The target was F4039_03150, a UPF0301 family protein from a Gammaproteobacteria bacterium. Its binding site combined a helix, a neighbouring hydrophobic patch and a largely polar loop. The binder was a nanobody of 118 residues.

Target sequence: MLTELNLINQFLVALPVQVNTYFEDTVTFLVHHGDEGSMGFVINRPTPVRIDDVLIQAELTPNTESDAVILEGGPVSRTSPTIIHTDDFNTEGTFEIANDLSCTSELRDGDIMHFLRALAEGKGPTHYLFFLGYAGWAPQQLEDELETNSWITCPADLQILFNEPYESRFQQIVSDIGIDFDRMGPTSGSA

Starting nanobody: QVQLVESGGGLVQPGGSLRLSCAASGFLFILSLMIWVRQAPGKGPEWIAYIHLDSTTFRDDSTKGRFTISRDNAKNTLYLQMTSLKPEDTALYYCARLSYNGDEIDYRGPGTQVTVSS

A model of the two together, with the target as the first chain:
């Protein structure tokens, strides 16, 4: 059903029309795109909550080598947890996004403890991002927004997803694909 | 298992101040969206303020900036600092945890009574 336009495993880069919206200066990683709509996670909005602080509160041993923080994934379901991670972790809610990349969503309060214990025991995924909240689009909404120059897409890059500092992800992607925002204004156009 | 216990209420004169505390246990407080609600006699519940895990706060204008919500994640404690108290602030005050969507309360405490009277 997604064969003509496959946006799974793509970055959505907010274009200047998004100024003064929730999505201003965001990069969103799409994990689902279909007839029922689309779902993704903003990857460049860290919160001040470190994963080690969550482990400490859960009375688990923190990983002293990690600076990982909880990310604000989007404006929907503001405290609903989702993990994007490498394939070396799997649970009931896990589905594959791409080769070597999976998404585990809909963690219940008790199921969050399962992931946290796995991290503390060294059995968690090698790379992960922990989100609270997500971005969602109704059927046809994202496609319409692409036609009105609200976003530009590019293939996701695992180095950016897991290794680029959160604050530099937007500018790194913009630089990599050569976007000229002055030409992306409301009057530059596909119509 | 999930517990929220409020304290710090009592009788106070108009113009006075109180600091309410809410001790939380049985859940990952640090990941939770927390709220203070009050209910005056004969009235429905009134959402006063809520606080996100990043300490971003949202307040109801009815308190006109006199109440400040805060949290201490290391102590699993939510606070409401009330100043310039008025008789119309008399109510049962309780803390609560919001659902993942942030649109309904899924756990609340028994509350602490605040009475503002000369």
């Amino acid at each position: 059903m997604l064969t003509e336009l496959n946006l799974i495993n793509q970055f959505l880069v907010a274009l200047p029309v998004q100024v003064n919206t929730y999505f201003e200066d965001t990069v969103t990683f799409l994990v689902h795109h279909g007839d029922e709509g689309s779902m993704g996670f903003v990857i460049n909005r860290p919160t001040p909550v470190r994963i080690d602080d969550v482990l400490i509160q859960a009375e688990l041993t923190p990983n002293t080598e990690s600076d990982a923080v909880i990310l604000e994934g989007g404006p929907v379901s503001r405290t609903s947890p989702t993990i994007i991670h490498t394939d070396d972790f799997n649970t009931e809610g896990t589905f594959e996004i791409a080769n070597d990349l999976s998404c585990t969503s809909e963690l219940r309060d008790g199921d969050i403890m399962h992931f946290l214990r796995a991290l503390a025991e060294g059995k968690g995924p090698t790379h992960y991002l922990f989100f609270l909240g997500y971005a969602g689009w109704a059927p046809q909404q994202l496609e319409d927004e692409l036609e009105t120059n609200s976003w530009i897409t590019c293939p996701a890059d695992l180095q950016i997803l897991f290794n680029e500092p959160y604050e530099s992800r937007f500018q790194q992607i913009v630089s990599d694909i050569g976007i000229d925002f002055d030409r992306m204004g409301p009057t530059s156009g596909s119509a | 298992q999930v517990q929220l216990v409020e304290s710090g209420g009592g009788l106070v004169q108009p113009g006075g101040s109180l600091r309410l505390s809410c001790a939380a246990s049985g859940f990952l407080f640090i990941l939770s969206l927390m709220i203070w609600v009050r209910q005056a006699p004969g009235k429905g519940p009134e959402w006063i303020a809520y606080i996100h895990l990043d300490s971003t706060t949202f307040r109801d204008d009815s308190t006109k900036g006199r109440f400040t919500i805060s949290r201490d994640n290391a102590k699993n404690t939510l606070y409401l600092q009330m100043t310039s108290l008025k008789p119309e602030d008399t109510a049962l005050y309780y803390c609560a945890r919001l659902s993942y969507n942030g649109d309904e309360i899924d756990y609340r405490g028994p509350g602490t009574q605040v009475t503002v009277s000369s």

Residues are numbered sequentially along each chain, with no antibody numbering scheme. All the structures and changes in binding here were computed, and none was measured.

In the starting model, the nanobody's first binding loop, CDR1, lay against the target helix carrying D53, V54, Q57 and A58. Binder framework residues N73 and N76 added hydrogen bonds to target Q57. From CDR2, binder L53 reached the patch formed by target V49, I70 and L132, while binder Y100 and N101 in CDR3 met the target loop from S77 to P81. Each mutant was made from the best design so far, the incumbent, and every replacement was in the nanobody.

## Mutant 1: positions 29, 31 and 53

Together, F29->S, L31->P and L53->I were predicted to make the nanobody far less potent at binding than the starting design. Binder F29 had made a backbone hydrogen bond to target Q57, L31 had rested on target V54, and L53 had covered the hydrophobic patch. The mutant could not be placed reliably on the target. Proline may have distorted CDR1, but no single replacement could be blamed.

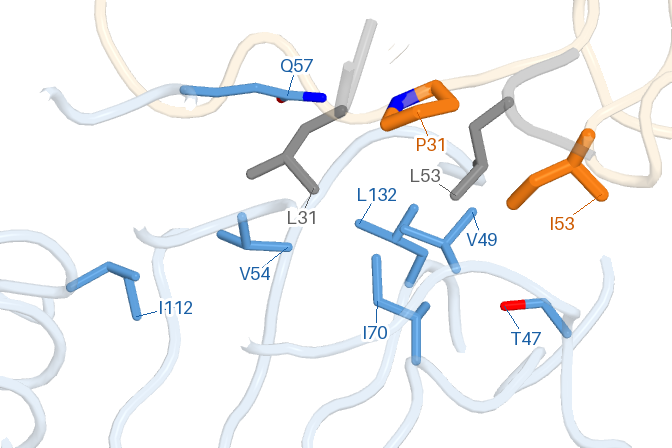
L31->P and L53->I near target V49, V54, I70 and L132, with old side chains gray, new ones orange and target residues blue. Only one of the repeated predictions is pictured each time, with dashes for its possible hydrogen bonds; the text follows the consensus of the predictions, so the two can differ.

## Mutant 2: position 100

The Y100->S variant came out as affinity-enhancing in the model and became the incumbent. The tyrosine had spread over target T79, S80 and P81 and hydrogen-bonded to R78, T79 and L107. Serine kept only the backbone-to-backbone bond with target R78. Elsewhere, binder H52 gained a hydrogen bond to that arginine's backbone, and binder L53 reached target T47. Removing the ring may have let CDR2 settle more favorably.

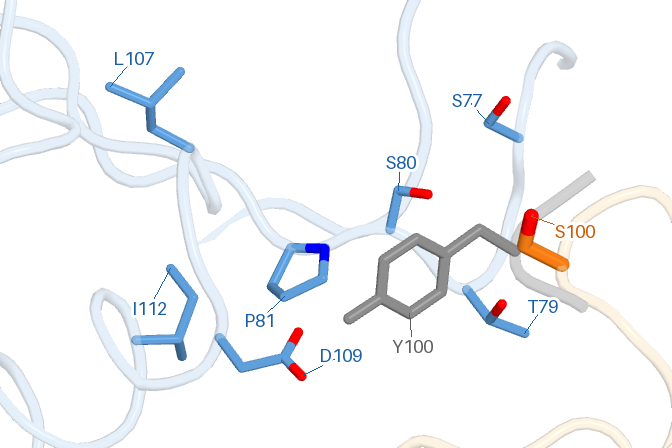
Y100->S beside target S77, T79, S80, P81 and L107.

## Mutant 3: positions 27, 28 and 33

With F27->W, L28->Y and L33->V, predicted binding suffered badly. Binder F27 had only grazed target Q57, whereas L28 had leaned on target Q57 and A58, and L33 on target T79. No dependable complex emerged, so crowding from two larger aromatics beside the helix remained only a possibility.

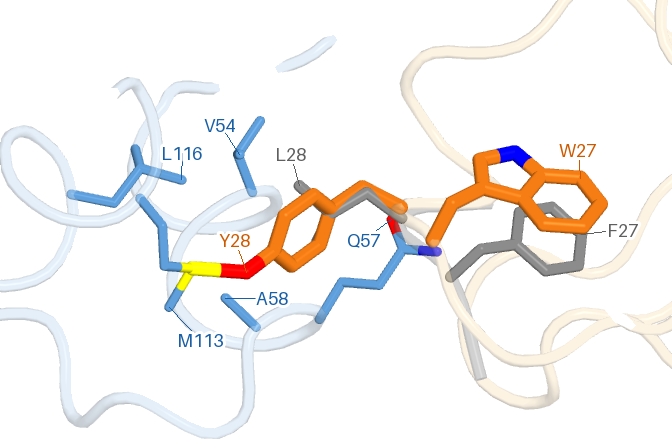
L28->Y and F27->W near target Q57, A58, M113 and L116.

## Mutant 4: positions 30, 33 and 100

Once I30->L, L33->K and S100->R were introduced, the modelled interaction weakened sharply. Binder I30 had nestled among target V49, D53, V54 and Q57, while L33 and S100 had met target T79 and R78, respectively. Two new positive charges near that arginine could have been unfavorable, but the mutant's position was too uncertain to tell.

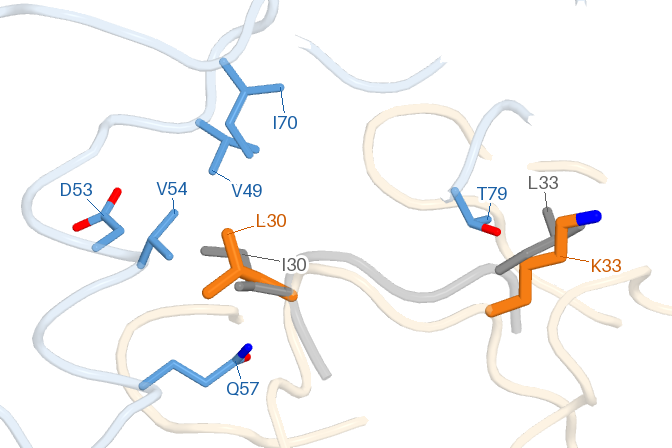
I30->L and L33->K with target V49, D53, V54, Q57 and T79.

## Mutant 5: position 53

L53->Y was predicted to leave the nanobody about as potent a binder as the incumbent, and it was not kept. Leucine had touched target T47, V49 and L132. Tyrosine retained L132 and reached T79 in place of the other two, while binder H52 lost its hold on target R78. The position apparently had room for a ring, but the exchange of contacts brought no net benefit.

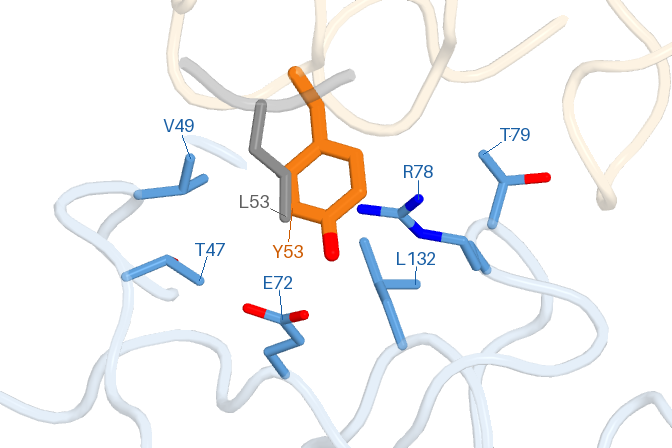
L53->Y among target T47, V49, R78, T79 and L132.

## Mutant 6: positions 53, 58 and 99

The variant carrying L53->G, F58->Y and S99->D was computed to be affinity-enhancing and took over as the incumbent. Glycine gave up the leucine's packing and only brushed target V49. Neither ring at binder position 58 made a lasting contact in this comparison, and D99 merely skimmed target T79, where serine had had no steady partner.

These contacts did not explain the gain. Glycine's flexibility, tyrosine's hydroxyl and aspartate's charge arrived together, so none could take the credit.

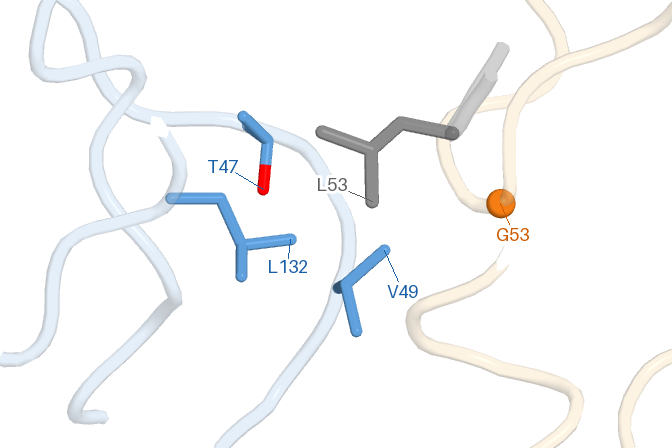
L53->G beside target T47, V49 and L132.

## Mutant 7: position 57

As for T57->I, predicted binding improved, and the replacement was carried forward. Neither side chain at this CDR2 position made steady contact with the target, leaving no direct explanation. Isoleucine keeps threonine's branched shape but is more hydrophobic, so it may have acted through the nanobody's own structure.

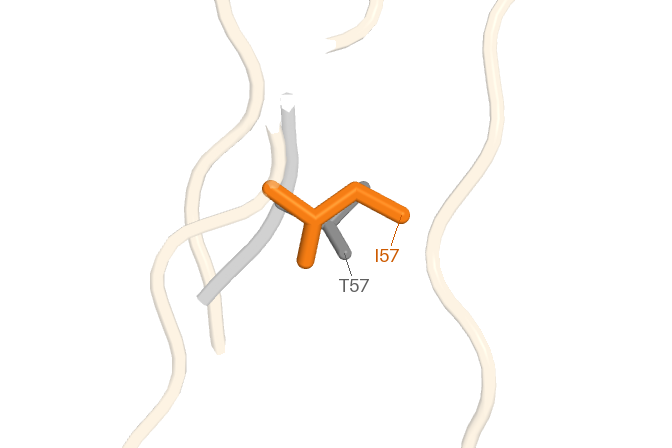
T57->I, with no target residue close enough to be drawn.

## Mutant 8: position 52

Once H52->D was in place, the predicted interaction became far weaker. Histidine had lain against target R78 and hydrogen-bonded to its backbone, whereas aspartate found no stable partner. A hydrogen bond from binder Y58 to target R78, present in the incumbent by this stage, also vanished, and binder D54 shifted from target T47 to P48. Although an acid might seem a natural match for arginine, the short aspartate probably could not reproduce the ring's packing or donate a hydrogen bond.

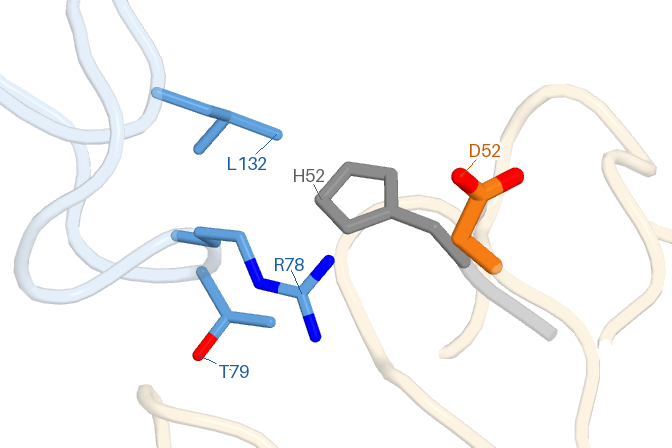
H52->D near target R78, T79 and L132.

## Mutant 9: position 100

S100->Y, a return to the starting residue, was expected to make the nanobody less potent at binding than the incumbent. Both residues touched target S77 and paired backbones with target R78, but binder N101 lost its hydrogen bond to the S77 backbone. The ring added no new partner and seemed to unsettle its neighbour, so serine stayed.

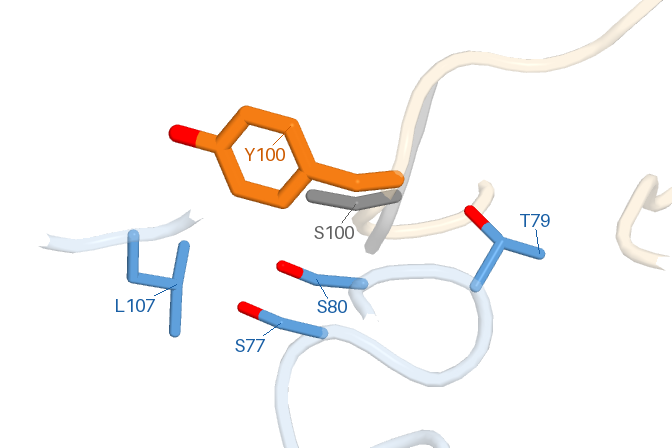
S100->Y beside target S77, T79, S80 and L107.

## Mutant 10: positions 33, 54 and 100

The combination of L33->M, D54->L and S100->W registered as strongly affinity-lowering in the prediction. Yet all three residues packed more extensively: M33 against target T79, L54 across the hydrophobic patch, and W100 along target T79, S80, P81, L107 and R108. Meanwhile, binder positions 58 and 100 lost their hydrogen bonds to target R78, and N101 lost its bond to the target S77 backbone. The added bulk may have cost more in polar contacts than it returned.

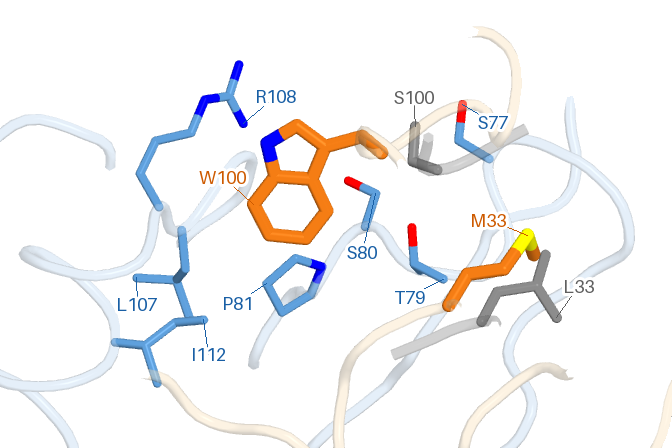
S100->W and L33->M with target T79, S80, P81, L107 and R108.

## Mutant 11: position 30

In the case of I30->L, computed binding suffered. Leucine kept the same target partners, V49, D53, V54 and Q57, including the backbone hydrogen bond to Q57. Next door, however, binder L31 came away from target V54. Moving the side chain's branch point may have been enough to alter how CDR1 sat on the helix.

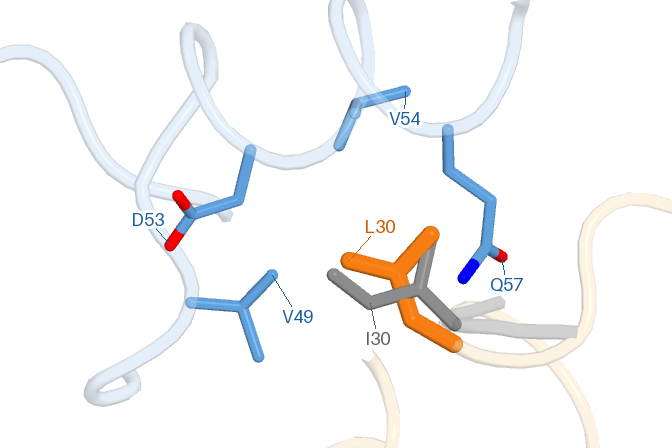
I30->L against target V49, D53, V54 and Q57.

## Mutant 12: position 101

After N101->D was introduced, the modelled interaction persisted essentially unaltered, and the incumbent kept its asparagine. Both residues hydrogen-bonded to target S77 and its backbone. The two are similar in size and both accept hydrogen bonds, which appeared to matter more here than charge.

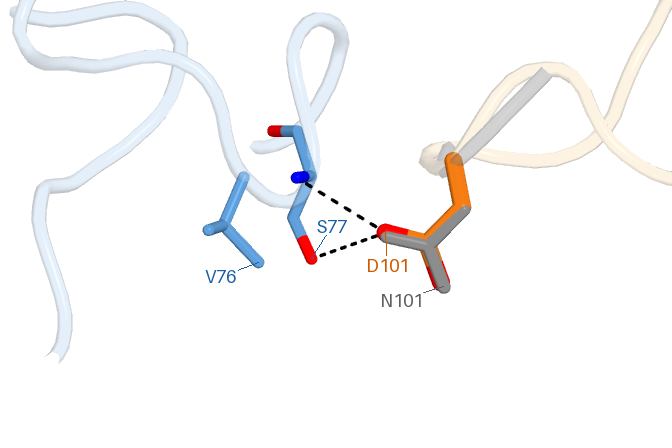
N101->D beside target V76 and S77.

## Mutant 13: positions 27, 29 and 52

F27->N, F29->H and H52->D were predicted to render the nanobody a far less potent binder. In the incumbent, F27 had lightly touched target Q57, F29 had made a backbone hydrogen bond to it, and H52 had held target R78. The mutant had no convincing binding arrangement. H52->D had already been very costly alone, so the effect of the CDR1 replacements remained unclear.

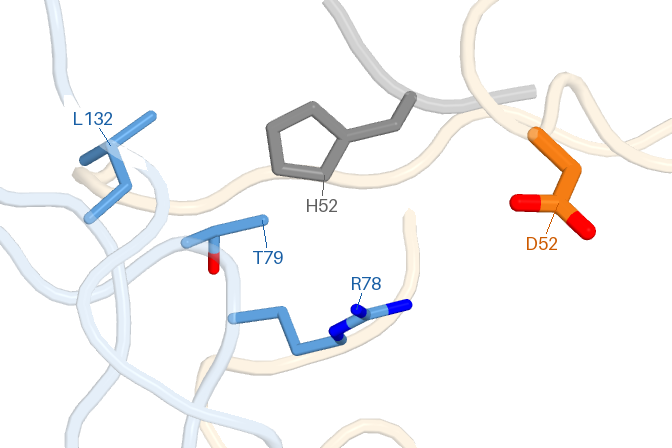
H52->D near target R78, T79 and L132, with the mutant laid onto the earlier design's pose.

## Mutant 14: position 31

The model classed L31->H as severely affinity-lowering. Leucine had made a nonpolar contact with target V54, and with histidine the nanobody's placement became unreliable. A polar ring was probably a poor match for that valine. Mutant 1, which put proline here among other changes, was also consistent with a need for leucine's shape and hydrophobicity.

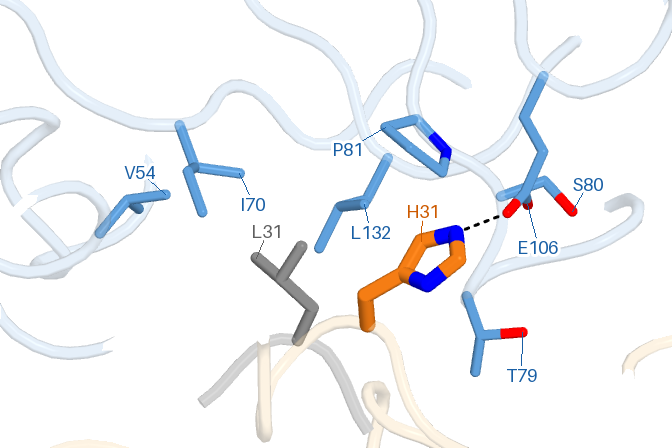
L31->H among target V54, I70, T79, P81 and L132.

## Mutant 15: position 28

With L28->Y alone, predicted binding suffered greatly. Tyrosine lay against target Q57 and A58 just as leucine had, but binder L31 lost its contact with target V54. The larger ring may have nudged CDR1 out of position, although the contacts said little about why the penalty was so large.

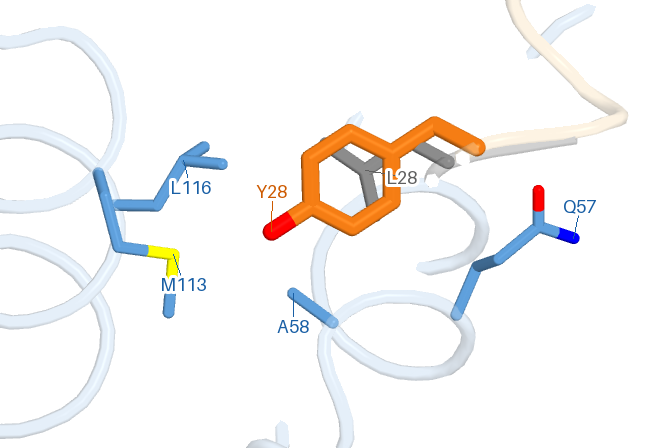
L28->Y near target Q57, A58, M113 and L116.

## Mutant 16: position 54

Once D54->L was made by itself, the computed interaction weakened. Aspartate had touched target T47 and sat close to the like charge of target E72. Leucine removed that repulsion and extended the packing to target V49, I70 and L132. But binder L31 again parted from target V54, suggesting that filling the patch from this position disturbed CDR1.

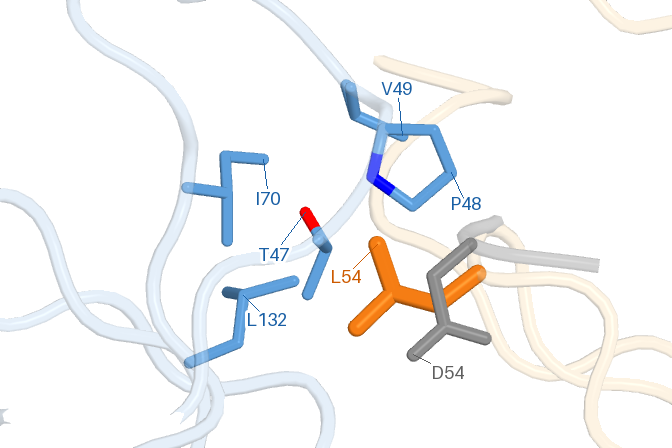
D54->L with target T47, P48, V49, I70 and L132.

## Mutant 17: positions 30, 53 and 54

I30->L, G53->W and D54->T were expected to leave the nanobody far less potent at binding than the incumbent. Binder L30 retained isoleucine's partners, and T54 still touched target T47. Where glycine had hardly made contact, tryptophan covered the hydrophobic patch and hydrogen-bonded to the target R78 backbone. Binder H52 and Y58 both lost their bonds to R78, perhaps displaced by the large ring, though I30->L had also been unfavorable alone.

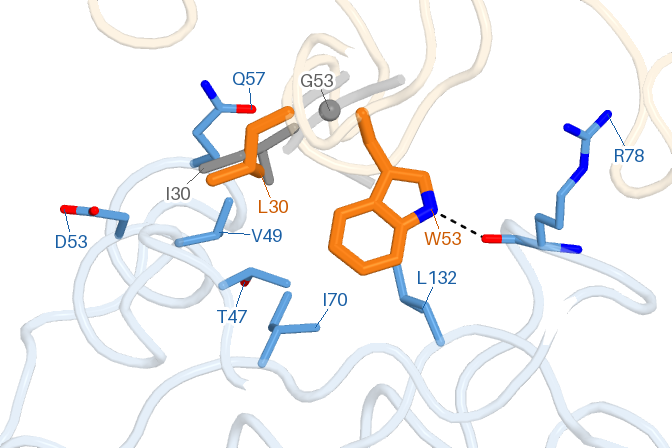
I30->L and G53->W near target V49, Q57, I70, R78 and L132.

## Mutant 18: positions 28, 58 and 100

The variant with L28->Y, Y58->W and S100->G was predicted to be strongly affinity-lowering. Binder L28 had rested on the target helix, Y58 and S100 had hydrogen-bonded to target R78, and the mutant gave no trustworthy structure for comparison. L28->Y might have sufficed to cause the drop, so the loss of the two hydroxyl-bearing residues could not be judged separately.

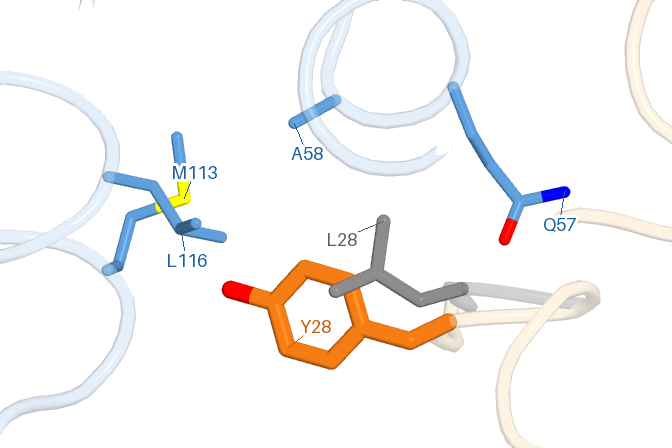
L28->Y beside target Q57, A58, M113 and L116.

## The final design

The best design was mutant 7, which carried L53->G, T57->I, F58->Y, S99->D and Y100->S. It was predicted to bind far better than the starting nanobody, and its interface was modelled with confidence.

Final sequence: QVQLVESGGGLVQPGGSLRLSCAASGFLFILSLMIWVRQAPGKGPEWIAYIHGDSTIYRDDSTKGRFTISRDNAKNTLYLQMTSLKPEDTALYYCARLDSNGDEIDYRGPGTQVTVSS

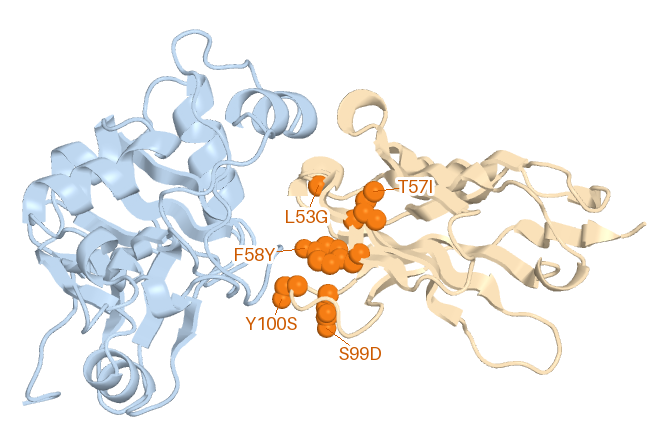
The whole final complex, with the target pale blue, the binder pale orange and side chains that differ from the start as orange spheres.

The predictions favored a binder that held this target in two places. On the helix around target V54 and Q57, they preferred closely fitting aliphatic side chains at binder L28, I30 and L31, supported by hydrogen bonds to Q57 from binder F29, N73 and N76. Even isoleucine and leucine were not interchangeable, and several weaker predicted binders shared the loss of the contact between binder L31 and target V54.

On the loop at target S77 and R78, they favored hydrogen bonds: histidine at binder position 52, a small serine at 100, and asparagine or aspartate at 101. Binder Y58 joined this network, although its contribution was never separated from those of G53 and D99. Isoleucine was preferred at binder position 57 despite having no steady target contact.

The changes to avoid, according to the predictions, were tyrosine at binder position 28, histidine at 31, aspartate at 52, leucine at 54 and bulky rings at 100. Extra hydrophobic packing was not favored when it came with a looser hold on the target's helix or polar loop.